The target is a helix-turn-helix transcriptional regulator from Flavobacteriaceae, a member of a broad class of DNA-binding proteins; the sequence shown may be one domain of it.

Target sequence: MTVEDILRRMDIPFKVVKLGEAVLSRELEPKERKELDKEFEKVGFEILQDRNEKLINNIKSLIIDNVYSEEASSEKLSSVLTSRLNYDYSHITHVFTESEGQSIQKFYNAVRIERVKELLDYDDWSIAMIADNLGYSTPAYLSTSFKSATGHTPSEYRKQSGKNRKSLDSI

The binder is a 76-residue miniprotein with three helices. Starting sequence: MATIKELKRERRQLRRDWLFYGGANIARELDKGKLGAFPPVPKNRRQKRNALKAIDTAFEIYRVRKAIEKARKAEQ

A model of the two together, with the target as the first chain:
Amino acid sequence: MTVEDILRRMDIPFKVVKLGEAVLSRELEPKERKELDKEFEKVGFEILQDRNEKLINNIKSLIIDNVYSEEASSEKLSSVLTSRLNYDYSHITHVFTESEGQSIQKFYNAVRIERVKELLDYDDWSIAMIADNLGYSTPAYLSTSFKSATGHTPSEYRKQSGKNRKSLDSI
Amino acid sequence: MATIKELKRERRQLRRDWLFYGGANIARELDKGKLGAFPPVPKNRRQKRNALKAIDTAFEIYRVRKAIEKARKAEQ
């Protein structure tokens, strides 16, 4: 329901409607004013909900693009998000966790683990190269994170992947 | 008839969608042995929608993978 729909439904003529304001063709009676205020509060709430959904979608897209970039990432995830989204990190984190039910870091780590699986299938990618490309501080940290997520070390996964490459490509 | 190149491009896009909908996190919860609790109970409408889309996308990825296998055999 848009601001224009509200005004038309209430039979209030207007000249210009844009986000956050409307230029009306006549003055409002007190009763009309109260009803209009009530309807505008509802639309303002709906606009805020849509903005938060767009923010969350942008966060996810930026994370996925960052992880799948062919160039090694030297920038912290928090810096990537704050510089691109123009919100402070505490706000980004709060909205994401409230809506998604999990942290940005948990989402980011899950995406990185899936990329590690793909890169382990390449014979010319060492564990150290993968860690550097995806922003893991050390190969040991990558190995610990990967084992926690998958139950296997990267070396174990690569060995199994070599035997069952087709089945590991299923997802 | 779709080519192997076209099918691989479709799979790549489907994997991006699957990740976007949280499919990787869902798969990890299933691997931890929480059978029958799929997905972890969604707490809001967005979570429910995304879980369903992640599942649908995983099925599409599976179908595309099988199409690639079939196309590779036909080219042999």
């Amino acid at each position: 329901m848009t601001v224009e729909d509200i005004l038309r439904r209430m039979d209030i003529p207007f000249k210009v409607v844009k986000l956050g304001e409307a230029v009306l063709s006549r003055e409002l009676e007190p009763k009309e004013r109260k009803e209009l205020d009530k309807e505008f509060e509802k639309v303002g709430f709906e606009i805020l909900q849509d903005r938060n959904e767009k923010l969350i979608n942008n966060i996810k897209s930026l994370i996925i693009d960052n992880v799948y970039s062919e160039e090694a990432s030297s920038e912290k995830l928090s810096s990537v998000l704050t510089s691109r989204l123009n919100y402070d990190y505490s706000h980004i984190t709060h909205v994401f966790t409230e809506s998604e039910g999990q942290s940005i870091q948990k989402f980011y780590n899950a995406v990185r683990i899936e990329r590690v699986k793909e890169l382990l299938d390449y014979d010319d990618w060492s564990i150290a190269m993968i860690a550097d490309n995806l922003g893991y501080s050390t190969p040991a940290y990558l190995s610990t994170s990967f084992k926690s997520a998958t139950g296997h070390t990267p070396s174990e996964y690569r060995k199994q992947s070599g035997k069952n490459r087709k089945s590991l490509d299923s997802i | 008839m779709a080519t192997i190149k076209e099918l691989k491009r479709e799979r790549r896009q489907l994997r991006r969608d699957w990740l976007f909908y949280g499919g990787a996190n869902i798969a990890r919860e299933l691997d931890k042995g929480k059978l029958g609790a799929f997905p972890p109970v969604p707490k809001n409408r967005r979570q429910k929608r995304n879980a369903l889309k992640a599942i649908d996308t995983a099925f599409e990825i599976y179908r595309v993978r099988k199409a690639i296998e079939k196309a590779r055999k036909a080219e042999q």

In the starting design, helix 1 of the binder does much of the work. Its Leu19 sits against target Tyr68, Val111 and Glu114, while Phe20 lies on target Asn57, Lys60 and Ile64. Helix 2 reaches the target loop at Gln102 through Asn25. Helix 3 sets Arg46 and Arg49 beside target Glu53, and the loop before it places Asn44 at Ser99. All structures and binding effects described here are computed predictions; none has been measured in the laboratory. Each mutant is compared with the running best, which at first is this starting design.

The first mutant carries Phe20Tyr + Glu29Lys + Arg65Gly + Arg72Glu. Phe20, on helix 1, packs against target Asn57, Lys60 and Ile64, and its backbone hydrogen-bonds to Lys60. Arg65, on helix 3, rests on target Asp169; Glu29 and Arg72 have no steady partner. Together, these edits are predicted to render the binder less potent at binding the target than the running best, which stays unchanged. Tyr20 keeps the contacts of Phe20 and adds a hydrogen bond to Asn57, but Gly65 touches nothing and binder Trp18 loses target Ile171. The contacts do not show which edit is costly.

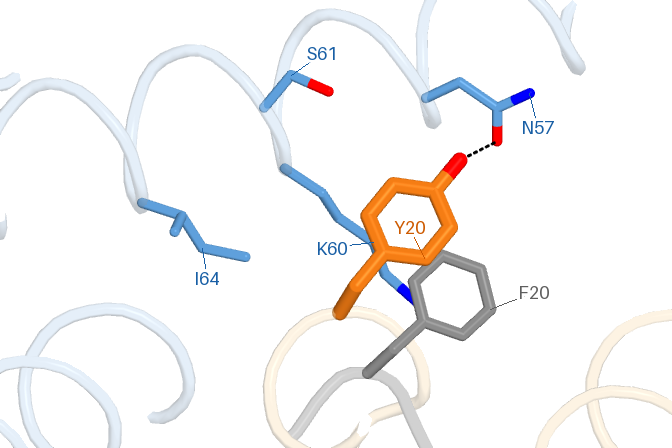
Phe20Tyr on the binder, with the old side chain in gray, the new one in orange and target Asn57, Lys60, Ser61 and Ile64 in blue. In every panel, a dashed line is a polar contact in that particular model; the text goes by what most predictions agree on, which may be fewer bonds.

The next mutant combines Arg16Lys + Arg46Met + Arg65Ser. Arg16, on helix 1, packs on target Ile64 and pairs with Asp65. Arg46, on helix 3, forms salt bridges with Glu53 and Glu100, packs on Ile56 and hydrogen-bonds to Asn57, though it sits close to the like-charged Lys60. Arg65 still rests on Asp169. Bearing these substitutions, the binder is predicted to bind the target more strongly, and the mutant becomes the running best. The pose shifts: Lys16 packs on Ile64 and Tyr68, Met46 packs on Glu53 and Ile56, and Ser65 has no steady contact. Relief from the Lys60 repulsion may contribute, but the edits are not separated.

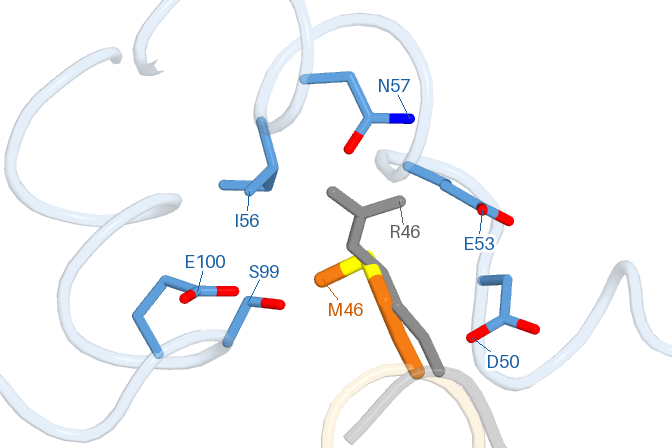
Arg46Met, with the old binder laid onto the new pose and target Asp50, Glu53, Ile56, Asn57, Ser99 and Glu100 shown.

Leu19Tyr is a single edit in the middle of helix 1, where Leu19 packs on target Tyr68, Val111 and Glu114. For this binder, Leu19Tyr is predicted to hinder binding severely, so the running best stands. The model no longer settles on a trustworthy placement, and new contacts cannot be read. A likely reason is that the larger, more polar tyrosine does not suit a space filled by leucine.

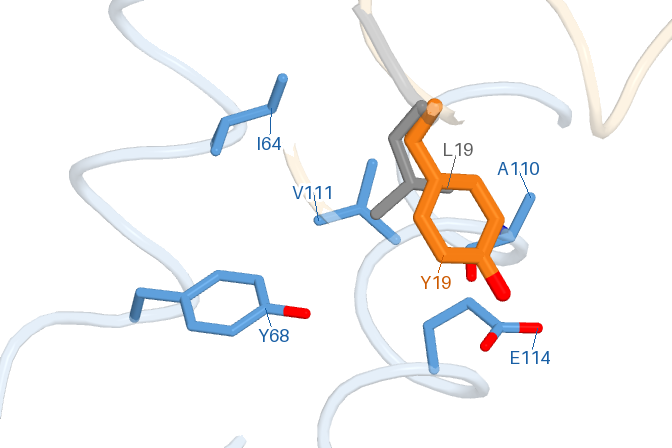
Leu19Tyr, with the variant laid onto the earlier design's pose beside target Ile64, Tyr68, Ala110, Val111 and Glu114.

Arg12Tyr alters helix 1 one turn or so before Lys16. Arg12 packs on target Tyr68 and Glu118, forms a salt bridge with Glu118 and hydrogen-bonds to Tyr122, despite the like charge of nearby Arg115. The edit is predicted to make the binder less potent than the running best, which is kept. Tyr12 still packs on Tyr68 and Glu118 in a shifted pose, but the salt bridge and hydrogen bond are gone. Tyrosine can supply a flat surface, but not the positive charge that probably matters beside Glu118.

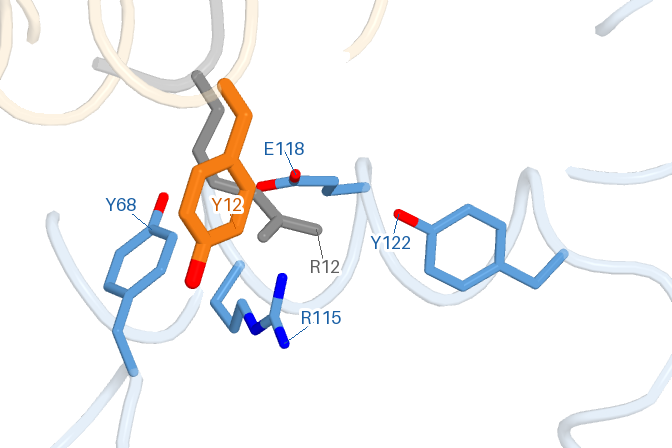
Arg12Tyr on helix 1, with target Tyr68, Arg115, Glu118 and Tyr122.

Lys16Ala tests the lysine now on helix 1, which packs on target Ile64 and Tyr68. Bearing this substitution, the binder is predicted to bind the target far more weakly, and the running best is unchanged. No reliable pose emerges from which to read the alanine's contacts. The short side chain probably cannot replace the cover that lysine's long chain gives Ile64 and Tyr68.

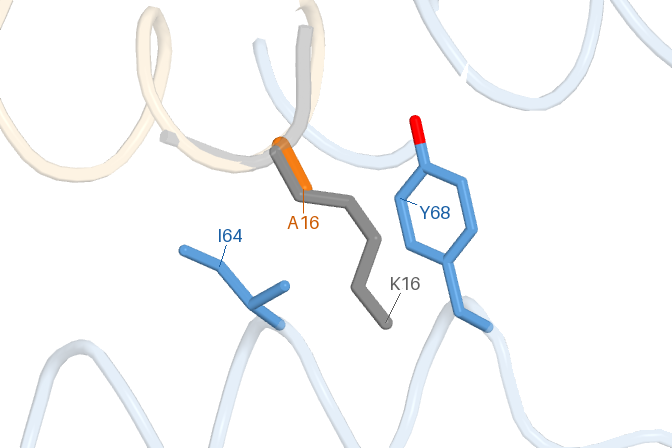
Lys16Ala, with the variant laid onto the earlier design's pose near target Ile64 and Tyr68.

Another mutant joins Arg12Val + Phe20Lys + Met46Asp. Before the edits, Arg12 holds Glu118 and Tyr122 and packs on Tyr68; Phe20 covers Asn57, Lys60 and Ile64; and Met46 packs on Glu53 and Ile56. For this binder, the combination is predicted to hinder binding severely, and it is not carried forward. Val12 keeps only Tyr68, Lys20 makes slight contact with Lys60, Ser61 and Ile64, and Asp46 lies against the like-charged Glu53. The pose shifts, and Asn44 and Gln47 lose their hydrogen bonds to the backbone of target Ser99. Like charges facing each other at both positions 20 and 46 are a plausible joint cause.

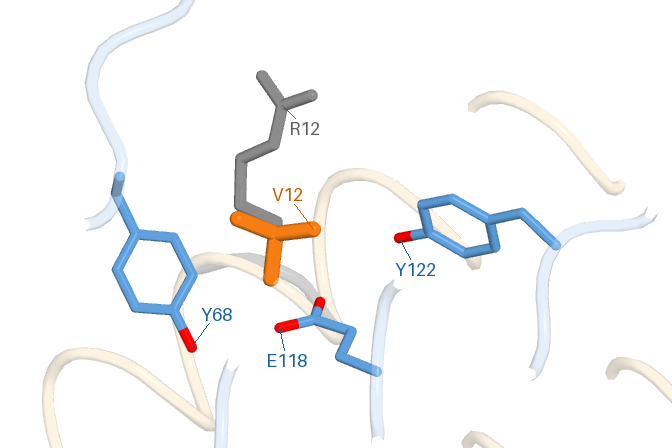
Arg12Val, with the old binder laid onto the new pose and target Tyr68, Glu118 and Tyr122 shown.

Asn25Lys lies on helix 2, where Asn25 packs on target Gln102. The edit is predicted to make the binder more potent than the running best, and it is carried forward. Lys25 packs on both Gly101 and Gln102, while binder Arg72 gains a salt bridge with target Asp121. The longer side chain probably covers more of the loop.

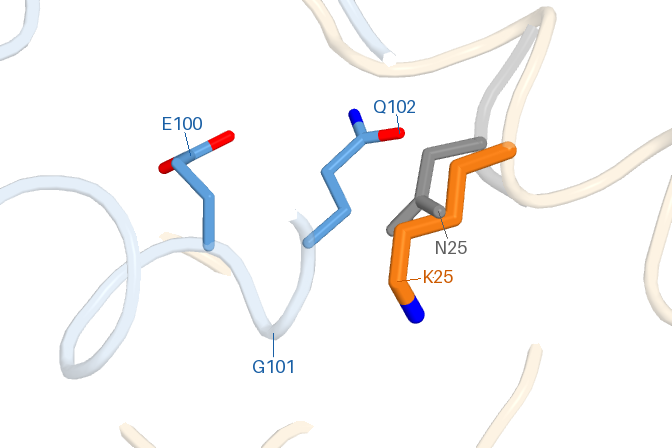
Asn25Lys on helix 2, with target Glu100, Gly101 and Gln102.

Arg12Glu returns to the helix 1 arginine that pairs with target Glu118, hydrogen-bonds to Tyr122 and packs on Tyr68. Bearing this substitution, the binder is predicted to bind the target much less strongly, leaving the running best in place. Glu12 finds no steady partner, and the binder adopts a different pose. Reversing the charge would set acid against acid at Glu118, a likely reason for the original arrangement to fail.

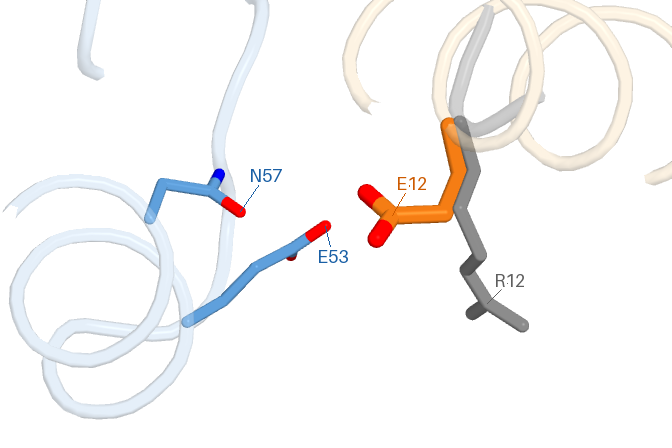
Arg12Glu, with the old binder laid onto the new pose and target Glu53 and Asn57 shown.

Arg28Asp changes helix 2 where Arg28 hydrogen-bonds to target Gln102 and packs on Lys106, whose charge it shares. For this binder, Arg28Asp is predicted to be roughly neutral, and the running best remains as it was. Asp28 forms a salt bridge with Lys106 in place of the old contacts. The better charge match may simply offset the lost hydrogen bond and packing.

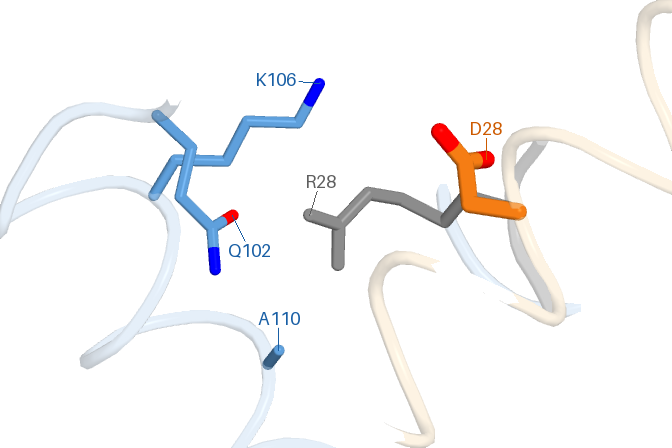
Arg28Asp on helix 2, with target Gln102, Lys106 and Ala110.

The following mutant has Arg28Trp + Met46Gly + Glu69Ile. Arg28 has the Gln102 and Lys106 contacts just described, Met46 packs on Glu53 and Ile56, and Glu69, on helix 3, pairs with target Lys166. The trio is predicted to leave the binder less potent than the running best, which is retained. In a shifted pose, Trp28 only grazes Lys106, Gly46 touches nothing steadily and Ile69 packs on Arg165. Lost side-chain cover at 46 and lost charge pairing at 69 may both contribute.

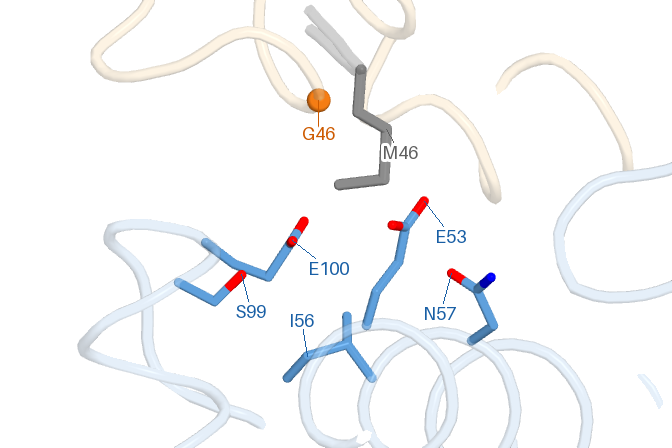
Met46Gly on helix 3, with target Glu53, Ile56, Asn57, Ser99 and Glu100.

Lys8Glu + Arg15Leu + Arg49Lys are tried together. Lys8, on helix 1, pairs with target Asp121; Arg15, on the same helix, hydrogen-bonds to the backbone of Asp169; and Arg49, on helix 3, pairs with Glu53. Bearing these substitutions, the binder is predicted to bind the target less strongly, and the running best holds. None of the three new residues makes a steady contact. The loss of polar anchors probably hurts, though their shares cannot be separated.

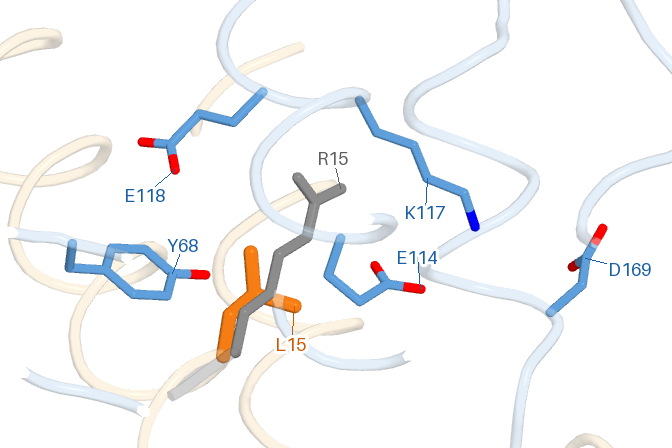
Arg15Leu on helix 1, with target Tyr68, Glu114, Lys117, Glu118 and Asp169.

A further mutant carries Arg15Phe + Arg28Asp + Asp31Arg + Leu52Pro. Arg15 hydrogen-bonds to the backbone of Asp169, and Arg28 again touches Gln102 and Lys106; Asp31 on helix 2 and Leu52 on helix 3 have no steady target contact. For this binder, the set is predicted to help binding, and it becomes the running best. Phe15 packs on Glu114 and Ser170, Arg31 hydrogen-bonds to the backbone of Ala149, and binder Tyr62 gains packing on Leu168. Asp28 makes only slight contact with Lys106, and Pro52 makes none. The added contacts from Phe15 and Arg31 are plausible sources of the gain, but neither is isolated.

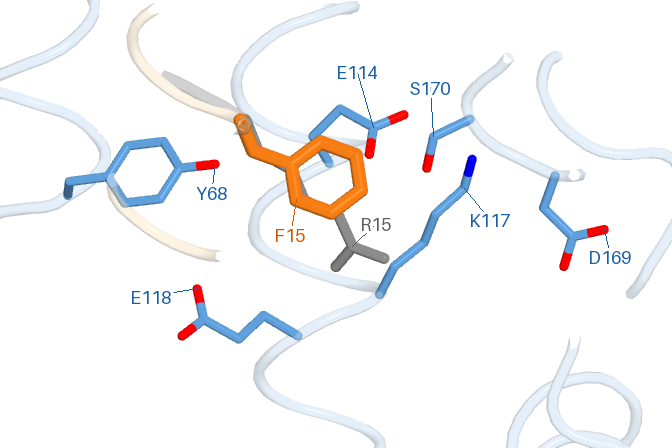
Arg15Phe on helix 1, with target Tyr68, Glu114, Lys117, Glu118, Asp169 and Ser170.

Lys16Arg + Ile61Lys + Glu69Gln follow. Lys16 packs on Ile64 and Tyr68, Ile61 on helix 3 only grazes Ser167, and Glu69 has no steady contact in this background. The mutant is predicted to be less potent than the running best, which stays. Arg16 keeps the packing and adds a salt bridge with Asp65, yet Lys61 and Gln69 touch nothing, and binder Lys8 and Arg12 lose polar contacts with Asp121 and Tyr122. Those losses may outweigh the new salt bridge.

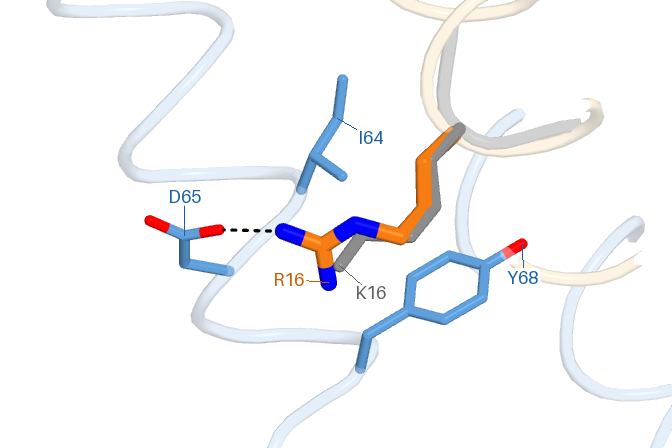
Lys16Arg on helix 1, with target Ile64, Asp65 and Tyr68.

Lys16Glu + Ala27Pro + Arg31Leu touch helices 1 and 2. Lys16 packs on Ile64 and Tyr68, Ala27 lies lightly against Ser170 and Ile171, and Arg31 hydrogen-bonds to the backbone of Ala149. Bearing these substitutions, the binder is predicted to bind the target far less strongly, and the running best is kept. The model gives no dependable pose, so the new contacts are unknown. An acid near Asp65 and a proline within a helix are both plausible liabilities.

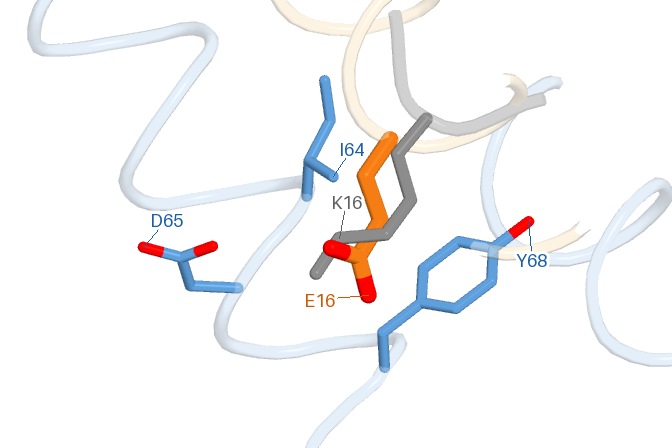
Lys16Glu, with the variant laid onto the earlier design's pose near target Ile64, Asp65 and Tyr68.

Phe20Leu + Asp28Gly + Arg45Ser form another mutant. Phe20 packs on Asn57, Lys60 and Ile64 and makes its backbone hydrogen bond to Lys60; Asp28 barely meets Lys106; and Arg45, on helix 3, packs on Gln49 and pairs with Asp50 and Glu53. For this binder, the combination is predicted to hinder binding, so it is not adopted. Leu20 keeps the backbone bond but packs only on Lys60, Gly28 has no contact, and Ser45 retains just a hydrogen bond to Glu53. Binder Arg11 gains a salt bridge with Asp121, while Tyr62 loses Leu168. Less aromatic cover and fewer charge pairs probably explain the result together.

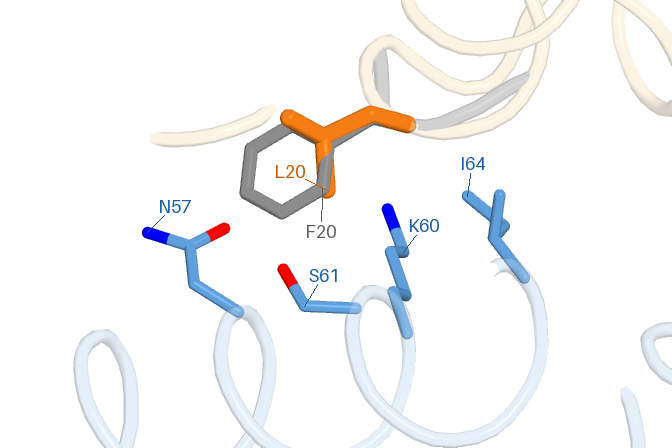
Phe20Leu on helix 1, with target Asn57, Lys60, Ser61 and Ile64.

The overall best is therefore the mutant that introduced Phe15, Asp28, Arg31 and Pro52, on top of the earlier Lys16, Lys25, Met46 and Ser65. It is predicted to bind far more strongly than the starting design. Best sequence: MATIKELKRERRQLFKDWLFYGGAKIADELRKGKLGAFPPVPKNRMQKRNAPKAIDTAFEIYRVSKAIEKARKAEQ

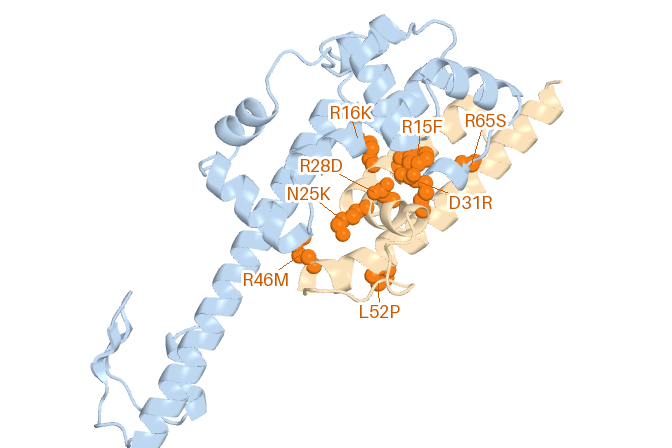
The whole complex, with the target in pale blue, the binder in pale orange and the side chains that differ from the start as orange spheres.

The predictions favor a binder whose helix 1 combines greasy cover with positive charge. Leu19 should stay, since tyrosine alone is very damaging there. Phe20 appears best kept aromatic and nonpolar: tyrosine, lysine and leucine all occur in weaker mutants, though always with other edits. Position 12 wants arginine for Glu118 and Tyr122; tyrosine and glutamate each fail alone, glutamate more severely. Position 16 needs a long side chain over Ile64 and Tyr68. Alanine alone is very harmful, and lysine looks preferable to arginine, although that comparison is never isolated.

On helix 2, lysine at 25 is favored on its own merits, whereas position 28 tolerates either arginine or aspartate. Phe15 and Arg31 come with a gain, but only as part of a group. On helix 3, methionine at 46 is a reasonable choice beside Glu53 and Ile56, while aspartate and glycine appear only in weaker combinations. Basic residues at 8, 45 and 49 suit the target's acidic Asp121, Asp50 and Glu53, again without isolated proof. What to avoid, above all, is acid facing this acidic surface, short side chains where cover is needed, and trust in any single new contact as a guarantee of tighter predicted binding.